Target, a META domain-containing protein from Flavobacteriaceae: MLFNATWELEYLSGPRIAFNGLFPDKKPQFSFNKETHKVEGNAGCNGYRADYTLDGNTISFGENGPTTMMYCGEGEQFFLNTMRKVNKYSIDADGKLNLMIGDVPMMRFKKVALEK

Starting minibinder: SEAMRFDRLFKSLLIYLRKNGAKEEALEEVMRIFFKLEDSVDFEGFLKESKKVAEKYGLSKVFESFVKKFFNN

The predicted pose of the binder on its target:
């Protein structure tokens, strides 16, 4: 379920404003690559690439890989910082991906179709 | 900010319900309510609908205790 989707961020815990104000350009999106153990996508207007580890519902993300250093607002920094802290995931009945610290949801993603 | 307080209310409720034996299904319903209401920062709507979920899963007393605790410090 993780591996055949692109995941678009729709909730991020921590910022002072509600989600729709955080990403004026585009929302973070990424996909899991099962063979390389990397996620790839974007964190707003910069690219996003990180190693991930996965064991049952335990997940962790490495540091963001090389990327263009363009300022994309505070939302991107919150996103990147939170990705480094999450340690668990769940996929709920709606097909949404939750990335969590322990049992507390920190980010929620909707599935979007990949275009070929 | 009000968005930060709403987020804190949501996460505090989830933690409290789980600590007090809420099933995963109940927690998922509360999360769906929050995500529907998050952009409008609708505290009253969230509490109203979350109370209904608590009643559905036999958690009314737990929910009432949470509200007292959260809003009285």
């Amino acid at each position: 379920m993780l591996f055949n989707a692109t995941w678009e961020l729709e909730y991020l815990s921590g910022p002072r404003i509600a989600f729709n104000g955080l990403f004026p350009d585009k929302k973070p999106q990424f996909s899991f690559n099962k063979e390389t153990h990397k996620v790839e996508g974007n964190a707003g207007c910069n690219g996003y690439r990180a190693d991930y580890t996965l064991d049952g519902n335990t997940i962790s993300f490495g540091e963001n890989g090389p990327t263009t250093m363009m300022y994309c607002g505070e939302g991107e920094q919150f996103f990147l910082n939170t990705m480094r802290k999450v340690n668990k995931y769940s996929i709920d009945a709606d097909g949404k991906l939750n990335l969590m610290i322990g049992d507390v949801p920190m980010m929620r993603f909707k599935k979007v179709a990949l275009e070929k | 900010s009000e968005a930060m307080r709403f987020d804190r209310l949501f996460k505090s409720l989830l933690i409290y319900l789980r600590k007090n034996g809420a099933k995963e299904e109940a927690l998922e319903e509360v999360m769906r309510i929050f995500f529907k209401l998050e952009d409008s920062v609708d505290f009253e709507g969230f509490l109203k609908e979350s109370k209904k979920v608590a009643e559905k899963y036999g958690l009314s007393k737990v929910f009432e205790s949470f509200v007292k605790k959260f809003f009285n410090n």

The binder's first two helices lie against target strands carrying Tyr11, Asp92, Val104, Pro105 and Arg108, and loops carrying Ser13, Arg16 and Asp103. All structures and binding outcomes here are computed predictions, with nothing measured. Changed residues are always the binder's, and the residues they touch are the target's.

## Round 1: position 7

Glutamate goes in place of Asp7, which hydrogen-bonds to Tyr11 and Ser13 from helix 1. The variant is predicted to far outperform the start and becomes the running best. Both bonds persist, while the binder's Glu24 gains a salt bridge to Lys88 and its N-terminus loses contacts. The longer side chain may let the binder settle differently.

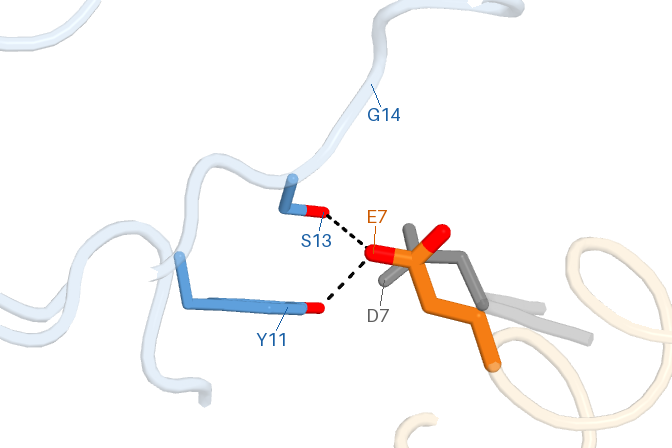
Glutamate in place of Asp7 near Tyr11 and Ser13, with the old side chain gray, the new orange and target residues blue. In every panel, a dashed line is a polar contact in that particular model; the discussion ignores those that don't recur across predictions.

## Round 2: positions 4 and 16

Lysine goes in place of Met4, which rests against Arg16, and valine in place of Tyr16, which has no steady contact. The variant shows reduced predicted binding. Lys4 hydrogen-bonds to Pro15's backbone instead, and Val16 stays clear. A positive charge may sit poorly near Arg16, though either change could be responsible.

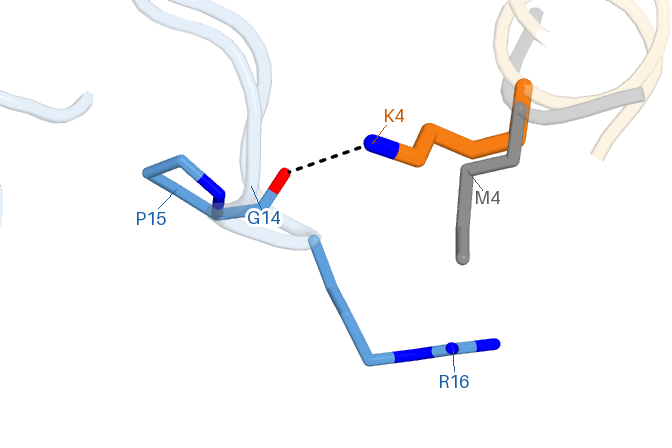
Lysine in place of Met4, near the target's Pro15 and Arg16.

## Round 3: positions 4 and 32

Lysine in place of Met4, Arg16's neighbor, now comes with isoleucine in place of Arg32, which touches Asp92 and Ala93 and salt-bridges Asp94 from helix 2. Introducing the pair sharply lowers predicted affinity. No reliable pose emerges, so there are no contacts to explain the drop.

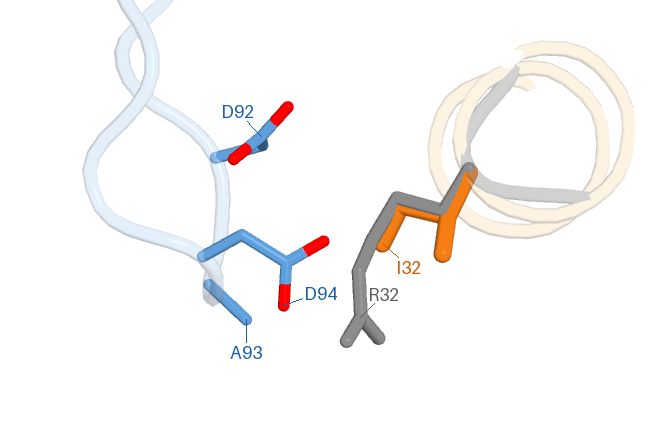
Isoleucine in place of Arg32, laid onto the earlier pose near Asp92, Ala93 and Asp94.

## Round 4: positions 34 and 38

Tyrosine goes in place of Phe34 and methionine in place of Glu38; both old residues lie against Tyr11. The variant is predicted to outperform the running best, and both changes carry forward. Met38 keeps the contact, while Tyr34 only grazes the ring. Methionine plausibly suits an aromatic face better than a carboxylate does, but neither change is tested alone.

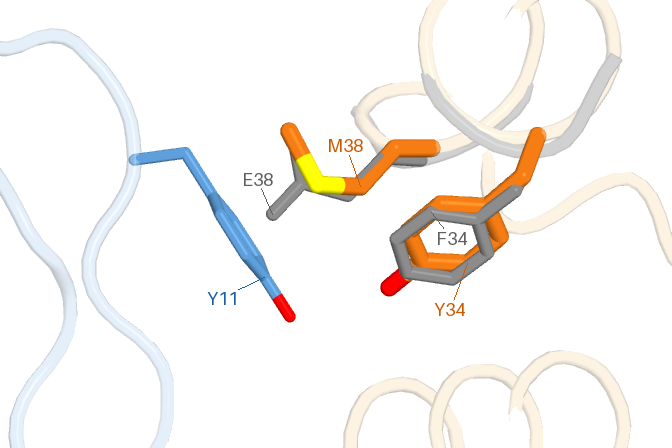
Tyrosine in place of Phe34 and methionine in place of Glu38, beside Tyr11.

## Round 5: positions 15, 24 and 28

Asparagine goes in place of Ile15, which meets Val104; arginine in place of Glu24, Lys88's partner; and lysine in place of Glu28, which touches Asp92 and bonds to Ala93's backbone. The variant shows greatly reduced predicted binding. Asn15 hardly reaches Val104, Arg24 brushes Ser90 and nearby residues, and Lys28 holds nothing steadily. The binder's Arg18 also loses its salt bridge to Asp103. These losses probably add up.

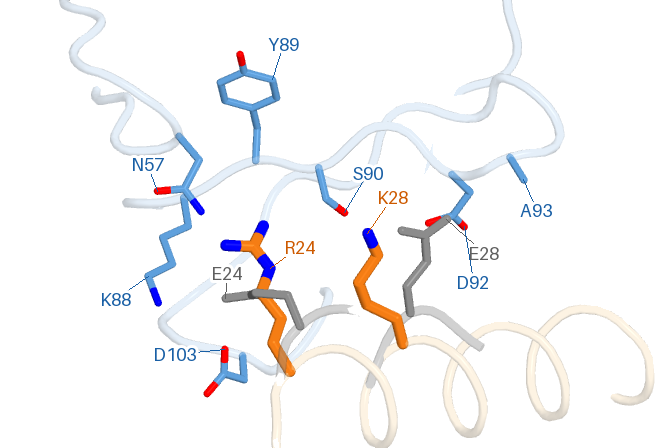
Arginine in place of Glu24 and lysine in place of Glu28, near Lys88, Ser90, Asp92 and Ala93.

## Round 6: position 15

Phenylalanine alone goes in place of Ile15, helix 1's contact with Val104. Introducing it lowers predicted affinity steeply. The ring finds no steady partner, although the binder's Met31 picks up Asn98. Isoleucine's compact, branched shape seems to matter as well as its hydrophobicity.

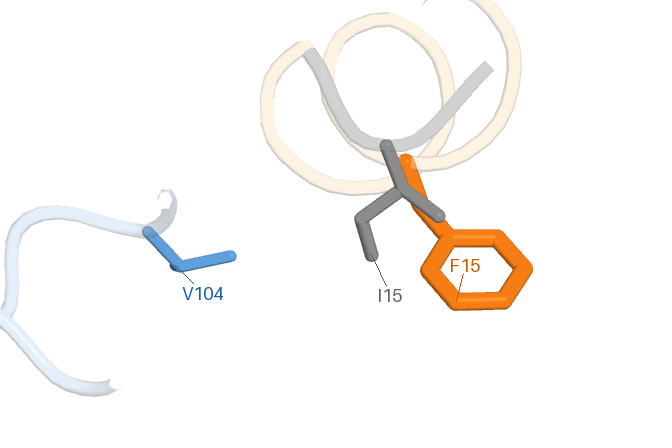
Phenylalanine in place of Ile15, near Val104.

## Round 7: positions 32 and 35

Glutamine goes in place of Arg32, which spans Asp92 to Asp94, and leucine in place of Phe35, which contacts Tyr11, Pro105 and Arg108. The variant is predicted to fall far short of the running best. Its placement is uncertain. Leucine may be too small to bridge Phe35's partners, though the glutamine could contribute.

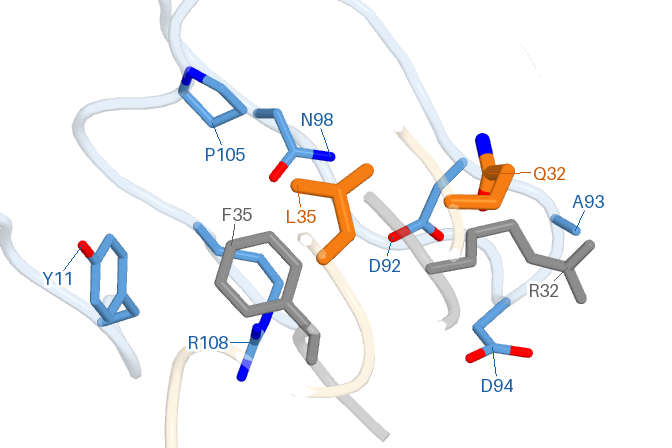
Glutamine in place of Arg32 and leucine in place of Phe35, with Tyr11, Asp92, Asp94, Pro105 and Arg108.

## Round 8: positions 24 and 35

Tyrosine goes in place of both Glu24, paired with Lys88, and Phe35, set against Tyr11, Pro105 and Arg108. The variant shows much weaker predicted binding. Tyr24 hydrogen-bonds to Ser90 and touches Met100; Tyr35 bonds to Asn98 but leaves Pro105. The new bonds apparently cannot make up for the lost charge pair and packing.

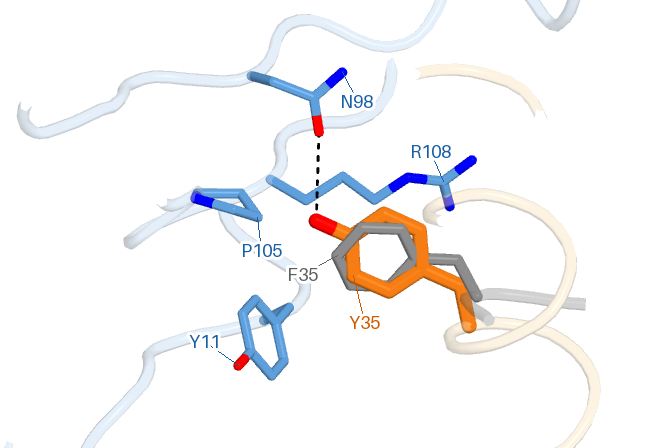
Tyrosine in place of Phe35, among Tyr11, Asn98, Pro105 and Arg108.

## Round 9: positions 24 and 35

Glutamine goes in place of Glu24, Lys88's partner, and leucine in place of Phe35, beside Tyr11, Pro105 and Arg108. Introducing both greatly lowers predicted affinity. The model cannot place this binder with confidence. Leu35 is shared with round 7, which casts suspicion on it without isolating it.

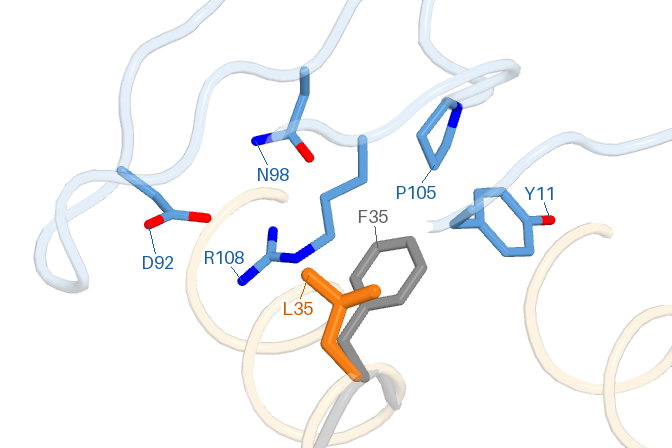
Leucine in place of Phe35, laid onto the earlier pose near Tyr11, Pro105 and Arg108.

## Round 10: position 18

Tyrosine goes in place of Arg18, which salt-bridges Asp103 from helix 1 while lying near Lys88. The variant is predicted to underperform the running best by a wide margin. Tyr18 still touches Asp103 but cannot pair with its charge. That salt bridge evidently outweighs any repulsion from Lys88.

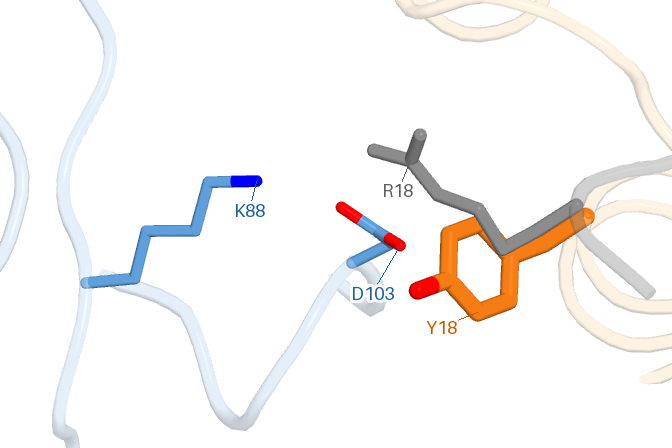
Tyrosine in place of Arg18, near Lys88 and Asp103.

## Round 11: position 24

Glutamine alone goes in place of Glu24, which pairs with Lys88 and lies near Asp103. The variant shows reduced predicted binding. Gln24 only skims Lys88, Ser90 and Asp103, and the binder's Glu28 loses Asp92 and Ala93. With size nearly unchanged, the missing negative charge is the likely cause. Round 9's larger drop suggests that Leu35 has a cost of its own.

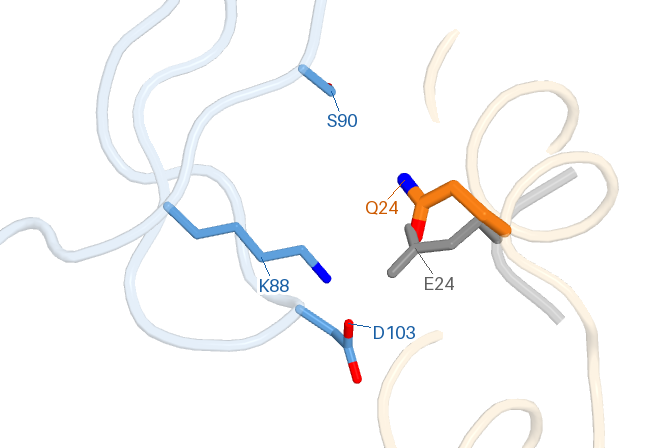
Glutamine in place of Glu24, near Lys88, Ser90 and Asp103.

## Round 12: positions 7, 11 and 34

Glutamine goes in place of Glu7, bonded to Tyr11; arginine in place of Lys11, which bonds to Ser13 and touches Val104; and tryptophan in place of Tyr34, which grazes Tyr11. Introducing the three sharply lowers predicted affinity. Without a dependable pose, the cause stays unresolved.

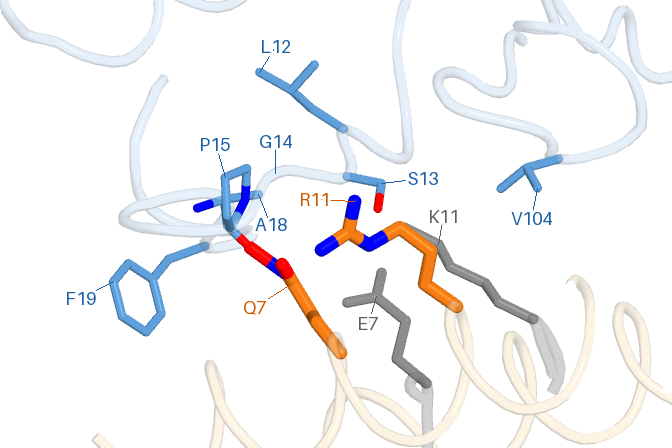
Glutamine in place of Glu7 and arginine in place of Lys11, near Ser13 and Val104.

## Round 13: positions 7, 14 and 24

Phenylalanine goes in place of Glu7, bonded to Tyr11; arginine in place of Leu14, which rests on Pro105; and tyrosine in place of Glu24, paired with Lys88. The variant is predicted to do far worse than the running best. No convincing pose results, perhaps because two carboxylates and a nonpolar contact go at once.

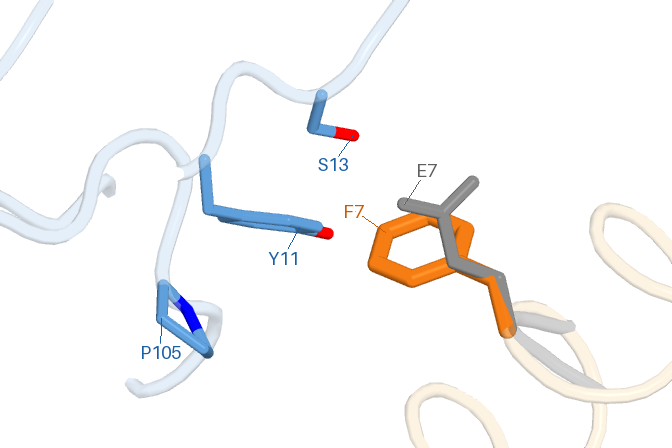
Phenylalanine in place of Glu7, laid onto the earlier pose near Tyr11, Ser13 and Pro105.

## Round 14: positions 24, 32 and 68

Aspartate goes in place of Glu24, Lys88's partner; isoleucine in place of Arg32, which salt-bridges Asp94; and glutamate in place of Lys68, off the interface in helix 4. The variant shows improved predicted binding and becomes the running best. Asp24 keeps the charge but scarcely meets Lys88, Ile32 rests on Asp92, and Glu68 has no steady contact. The binder's Met31 gains Asp92 and Asn98. That packing may offset the lost salt bridges, though no single change can be credited. Ile32, also present in round 3, is tolerated in this setting.

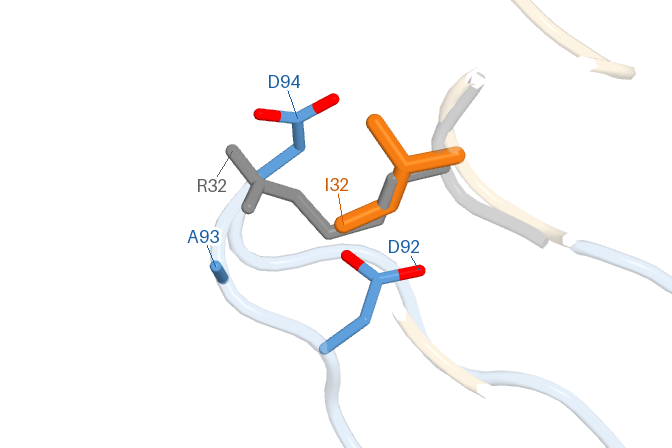
Isoleucine in place of Arg32, near Asp92, Ala93 and Asp94.

## Round 15: positions 7, 10 and 27

Tyrosine goes in place of both Glu7, bonded to Tyr11, and Phe10, which lies on Pro105, with alanine in place of Leu27, which touches Asp103. Introducing them lowers predicted affinity greatly. The binder has no well-defined placement; added bulk on helix 1 or lost packing on helix 2 could be responsible.

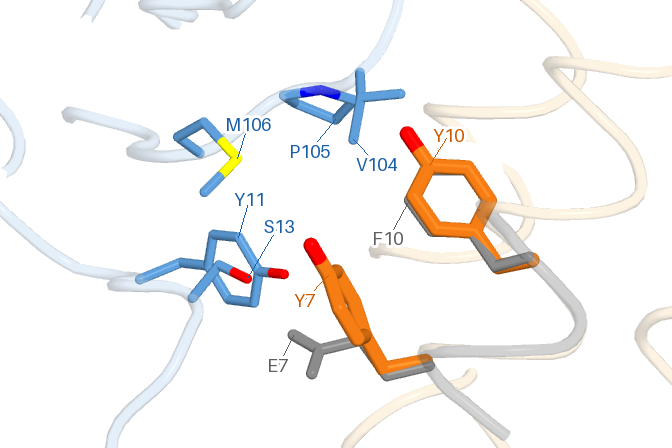
Tyrosines in place of Glu7 and Phe10, laid onto the earlier pose near Tyr11 and Pro105.

## Round 16: positions 7 and 32

Aspartate goes in place of Glu7, bonded to Tyr11, and tyrosine in place of Ile32, which meets Asp92. The variant is predicted to underperform the running best. Asp7 keeps the bond and Tyr32 hydrogen-bonds to Asp94, but binder positions 28, 31 and 32 all leave Asp92. That loss may matter, as may the shorter acid, given round 1.

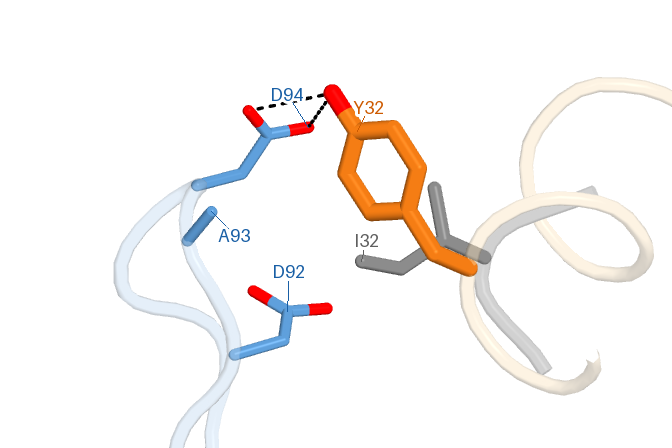
Tyrosine in place of Ile32, near Asp92, Ala93 and Asp94.

## What the target wants

The best design comes from round 14, keeps the changes of rounds 1 and 4, and is predicted to bind far better than the start, with a confidently modelled interface: SEAMRFERLFKSLLIYLRKNGAKDEALEEVMIIYFKLMDSVDFEGFLKESKKVAEKYGLSKVFESFVEKFFNN

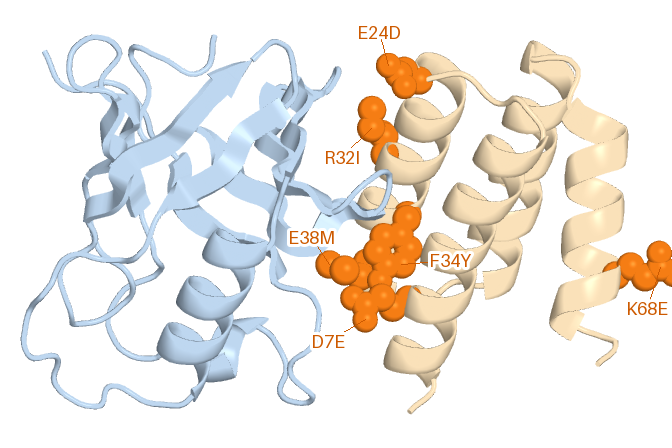
The final complex, with the target pale blue, the binder pale orange and side chains that differ from the start as orange spheres.

The predictions favor a nonpolar core: the binder's Phe10, Leu14, Met31 and Phe35 around the target's Pro105, Ile15 against Val104, and Phe35 and Met38 against Tyr11. Around it, they favor binder glutamate at 7 to hydrogen-bond with Tyr11, arginine at 18 to pair with Asp103, and an acid at 24 near Lys88. The binder's Glu28, Met31 and Ile32 cover Asp92, and its Lys11 bonds to Ser13.

Single changes support the choices at 7, 15, 18 and 24; the rest depend on combined changes or modelled contacts. The predictions argue against an aromatic ring at 15, losing the charge at 18 or 24 and, less directly, replacing Phe35 or trading packing for a new hydrogen bond.